# Fitting a nanobody to a Yersinia epimerase/dehydratase

How can a binder grip a surface where hydrophobic side chains sit among charges of both signs and exposed backbone groups? It must cover the nonpolar patches while replacing the hydrogen bonds that polar groups make with water. Here a nanobody faces such a site on an NAD-dependent epimerase/dehydratase family protein from Yersinia intermedia. All structures and outcomes are computed predictions, not laboratory measurements.

Target sequence: MKKILITGANGFIPAYMVETISLLNEDYGLGIEVYALVRSETRAKNRFSHFLGKSWFNIIVQDVSDEIKIDASINYIIHAASQASPLYYKTDPVGTLLANTKGTYNILEFARKNIDSIDSVLFFSSAEVYGNLSNDVQYVSENDFGPLNCSELRACYAESKRMGETMCISWESQYSIPCKIVRIFHTYGPGMDLNDGRVFADFVRSAVQGKNIEMKSDGSAIRAFCSLSI

Starting nanobody: QVQLQESGGGLVQAGGSLRLSCAVSGSLSSFISVGWYRQAPGKQREFVASIGQGGGTRYRDSVKGRFTISRDNAKNTVYLQMNSLKPEDTAVYYCNARNAGYLNSPGGGEYWGQGTQVTVSS

Numbering is sequential along each chain, not an antibody scheme. Each trial mutates the baseline, the best design so far, within its binding loops, CDR1 to CDR3.

## Trial 1

Problem: In CDR1, binder Ile32 rests against Ile169 and Glu172 on a target helix. What does I32L do?

Solution: It scores above the start and becomes the baseline. Leu32 keeps both contacts and adds target Ser173, which binder Gln53 also packs against as the pose shifts. Leucine branches farther from the backbone, which probably suits this helix surface.

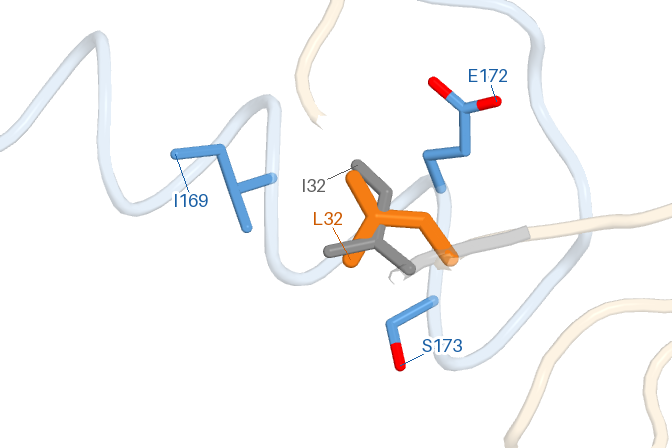
I32L, with the old side chain gray, the new one orange, and target Ile169, Glu172 and Ser173 blue. Here and below, any dashes link polar atoms that lie close in one sampled model; the text counts only contacts that most of the models share.

## Trial 2

Problem: Binder Gly56 in CDR2 shares a backbone hydrogen bond with target Gln174. In CDR3, Tyr102 lies against target Glu142, Glu165, Ile181 and Arg183, hydrogen-bonding to Glu165, while Ser105 bonds to Glu142. How do G56R, Y102E and S105T fare together?

Solution: They score far below the baseline, and no reliable pose emerges. Replacing an aromatic ring with a negative charge beside two glutamates is a plausible cause, though no mutation is isolated.

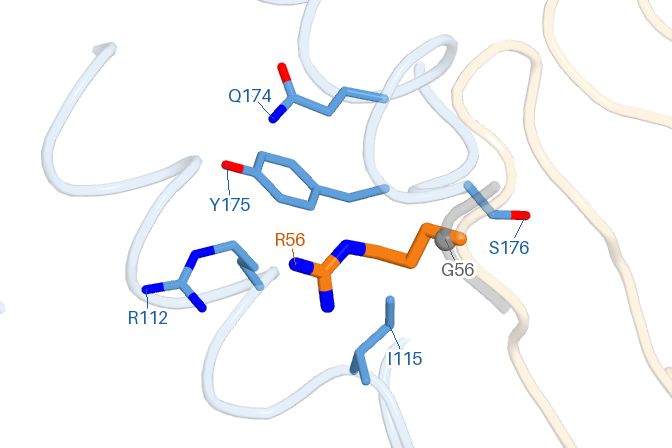
G56R, overlaid on the earlier pose, near target Gln174, Tyr175 and Ser176.

## Trial 3

Problem: In CDR3, Gly101 pairs its backbone with target Ile181, Asn104 has no stable partner in this baseline, and Ser105 bonds to target Glu142. What follows from G101D, N104P and S105G?

Solution: The variant scores about level with the baseline, which stays. Asp101 keeps the backbone bond and adds a salt bridge to target Lys180, but Gly105 loses Glu142, and the shifted pose sheds some packing elsewhere. Gains and losses may cancel.

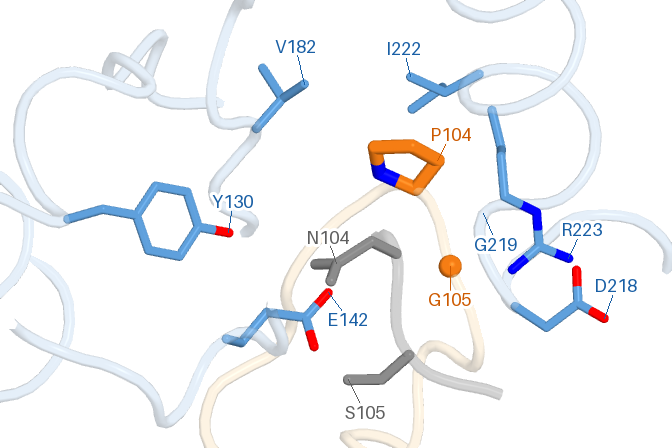
N104P and S105G, with target Tyr130, Glu142 and Val182.

## Trial 4

Problem: Binder Asn104 makes no lasting target contact. Does N104G alone matter?

Solution: It roughly ties the baseline and is not kept. Gly104 only grazes target Glu142 and Val199, suggesting that the side chain here contributes little.

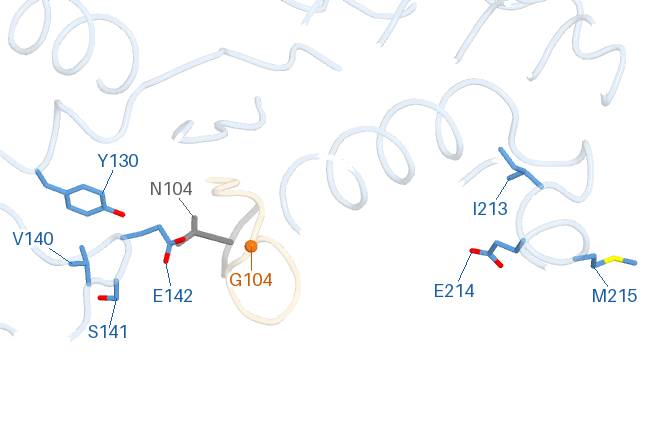
N104G, with target Tyr130, Ser141 and Glu142.

## Trial 5

Problem: Gly52 in CDR2 lightly brushes target Glu172, Ser173 and Ser176. What happens when G52A adds a methyl group?

Solution: It scores about the same, so the baseline stands. Ala52 meets target Gln174 and Ser176, and the pose shifts. Binder Arg58 gains a hydrogen bond to the backbone of target Ile115, while Gly56 loses its bond to Gln174, apparently an even trade.

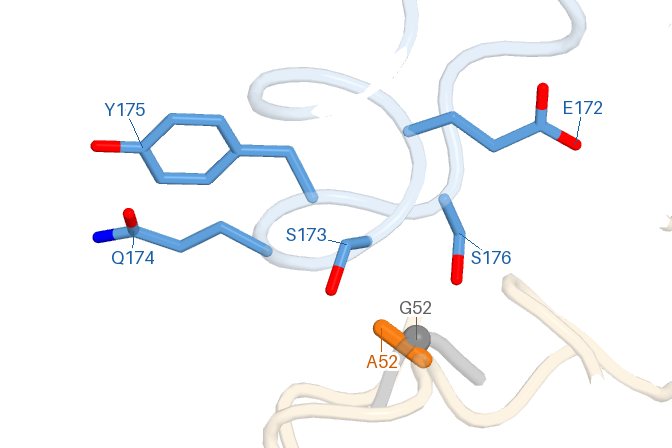
G52A beside target Glu172 through Ser176.

## Trial 6

Problem: Binder Gly54 and Gly56 form backbone hydrogen bonds with target Ser173 and Gln174, respectively, while Asn104 lacks a steady partner. How do G54Q, G56Q and N104L compare?

Solution: The trio scores far below the baseline, with no dependable placement on the target. Glycine allows backbone shapes that other residues resist, so the glutamines may distort the CDR2 turn, but the three effects cannot be separated.

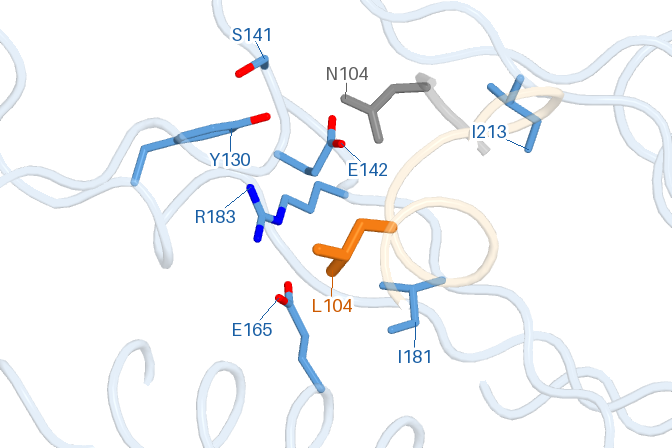
N104L, overlaid on the earlier pose, with target Glu142, Ile181 and Arg183.

## Trial 7

Problem: Arg58 in CDR2 lies against target Ile115 and Pro178 and hydrogen-bonds to the backbones of Ile118 and Ser176. In CDR3, Gly101 pairs with target Ile181, and Gly109 has no regular contact. What do R58I, G101W and G109S do?

Solution: Together they score far below the baseline. Ile58 retains only Ile115, and binder Gly54 and Gly56 lose their backbone bonds as the pose moves. Trp101 keeps its bond and leans on target Lys180, while Ser109 stays free. Losing arginine's hydrogen bonds may outweigh new framework contacts with target Ile115 and Asp116.

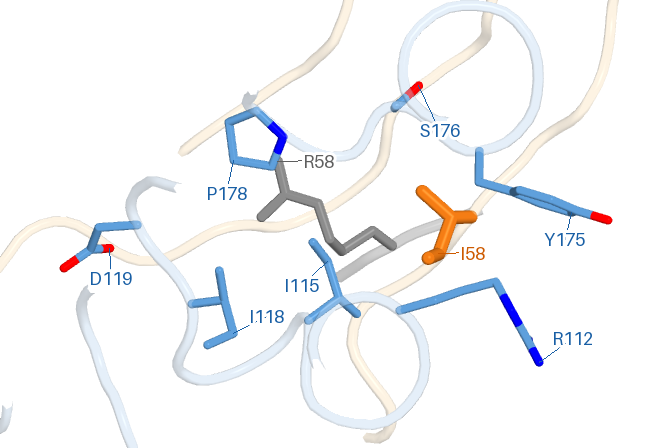
R58I among target Ile115, Ile118, Ser176 and Pro178.

## Trial 8

Problem: N104K puts a positive charge where binder Asn104 has no consistent contact. What is the effect?

Solution: The result is about level, and the baseline remains. Lys104 reaches target Leu194, but this contact seems too peripheral to matter.

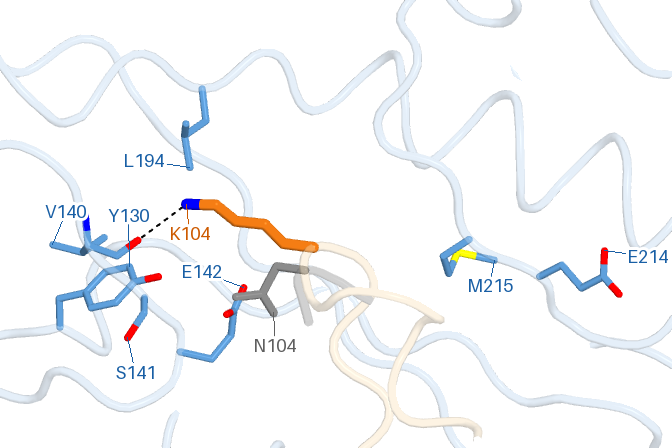
N104K, with target Glu142, Leu194 and Glu214.

## Trial 9

Problem: In CDR3, Asn99 and Asn104 have no stable target partners, and Gly101 bonds to the backbone of target Ile181. What comes of N99K, G101D and N104G?

Solution: This combination scores above the baseline, and all three mutations carry forward. Asp101 keeps the backbone bond and forms a salt bridge with target Lys180, which binder Arg98 also approaches in the shifted pose. Lys99 and Gly104 make no steady contact.

Aspartate may offset those neighbouring positive charges, and unlike in trial 3, Ser105 is retained. Still, neither G101D nor N99K is tested alone, so credit belongs to the set.

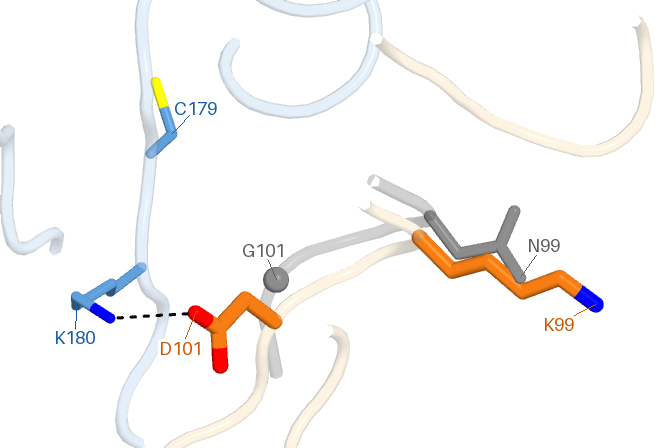
G101D and N99K, with target Cys179 and Lys180.

## Trial 10

Problem: Binder Arg58 still touches target Ile115 and Pro178 and bonds to the backbones of Ile118 and Ser176. How does R58Y fare?

Solution: It scores far below the baseline. Tyr58 settles against target Tyr175 instead, the pose changes, and binder Ser33, Gly54 and Gly56 lose hydrogen bonds. Arginine's reach and multiple hydrogen-bond donors probably anchor CDR2 in a way tyrosine cannot.

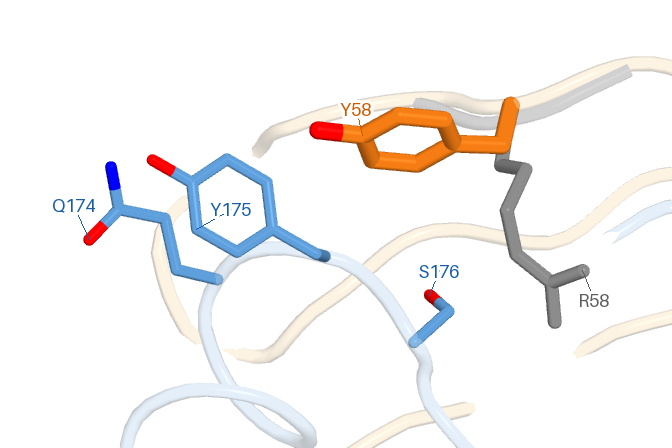
R58Y, with the old binder overlaid on the new pose, near target Gln174, Tyr175 and Ser176.

## Trial 11

Problem: Binder Leu32 covers target Ile169, Glu172 and Ser173. What does L32V change?

Solution: Valine scores below leucine, which stays. Val32 keeps Glu172 and Ser173 but misses Ile169, probably because it is too short to reach that hydrophobic partner.

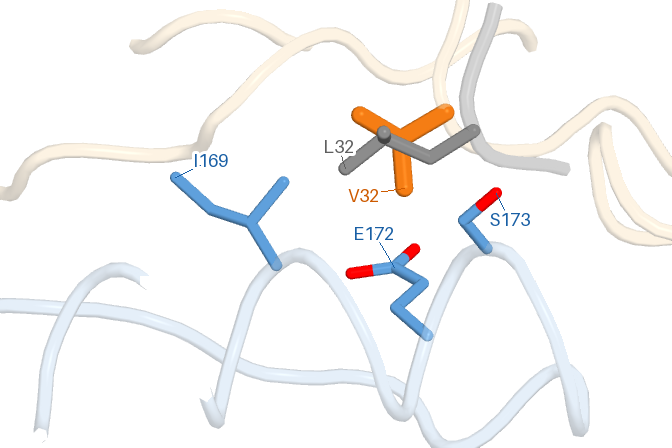
L32V facing target Ile169, Glu172 and Ser173.

## Trial 12

Problem: Binder Leu32 sits on the target helix, and Arg58 bonds to target Ile118 and Ser176. Arg98 in CDR3 forms a salt bridge with target Glu172 and bonds to the backbone of Cys179. What results from L32S, R58Y and R98H?

Solution: The variant scores far below the baseline and cannot be placed with confidence. R58Y is already very costly alone, so any added harm from the other mutations is uncertain.

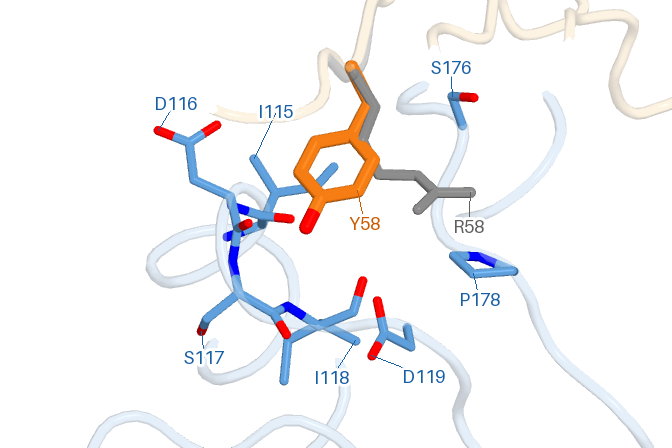
R58Y, overlaid on the earlier pose, near target Ile115, Ile118, Ser176 and Pro178.

## Trial 13

Problem: Binder Gly52 skims target Glu172, Ser173 and Ser176, Asp101 engages target Lys180 and Ile181, and Gly104 has no firm contact. How do G52A, D101N and G104P perform?

Solution: They score far below the baseline. Asn101 keeps Ile181 but trades the salt bridge for hydrogen bonds to target Glu172 and Cys179. Ala52 presses on Ser173 and Ser176, and Pro104 stays free. In the shifted pose, binder Leu32 loses Ile169 and Ser173, and Ser33 loses its Glu172 bond. The lost charge and disturbed CDR1 may both contribute, though no single mutation can be blamed.

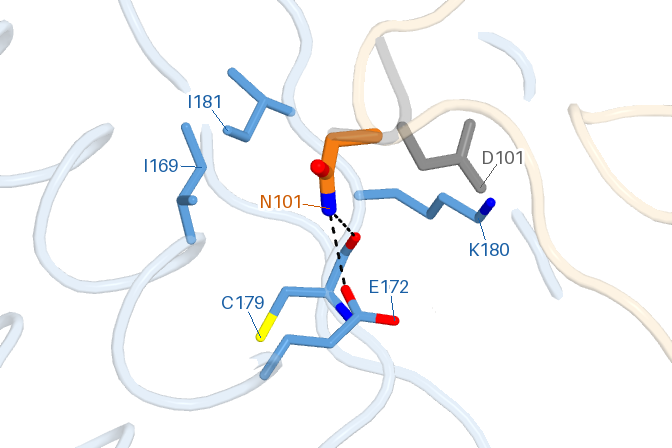
D101N, with target Glu172, Cys179, Lys180 and Ile181.

## Trial 14

Problem: Tyr59 in CDR2 makes glancing contact with target Asp116. What does Y59L do?

Solution: It scores on a par with the baseline and is not adopted. Leu59 also just brushes Asp116, suggesting that the ring adds little at the interface.

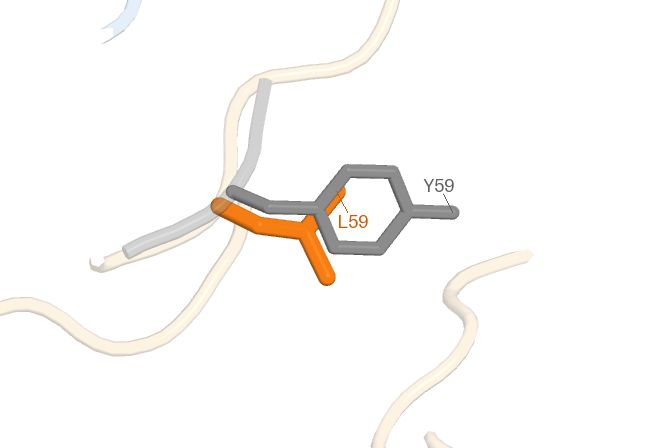
Y59L, with no target residue close enough to draw.

## What this target wants

The best design comes from trial 9 and carries I32L, N99K, G101D and N104G. It scores far above the start, with a confidently predicted interface.

Final nanobody: QVQLQESGGGLVQAGGSLRLSCAVSGSLSSFLSVGWYRQAPGKQREFVASIGQGGGTRYRDSVKGRFTISRDNAKNTVYLQMNSLKPEDTAVYYCNARKADYLGSPGGGEYWGQGTQVTVSS

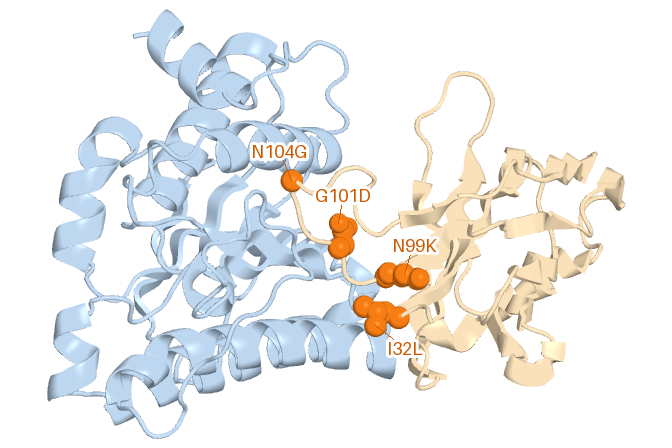
The final complex, with the target pale blue, the binder pale orange and side chains that differ from the start as orange spheres.

The predictions favor leucine at binder position 32, spanning target Ile169 and Ser173, and arginine at 58, donating hydrogen bonds to the target backbone. Single mutations support both choices.

Less directly, they favor glycines at 54 and 56 for backbone pairing, Arg98 opposite target Glu172, aspartate at 101 beside target Lys180, and aromatic Tyr102 against target Glu165 and Arg183. Binder Leu103 adds packing and a backbone bond to target Ile181, while Ser33, Ser50 and Ser105 supply small hydrogen-bonding groups.

Positions 52, 59 and 104 tolerate the single mutations tried, without gain. The predictions argue against shortening residue 32, replacing Arg58, or combining mutations that put bulk in the glycine turn or acid at 102. New contacts are best weighed against those a shifted pose gives up.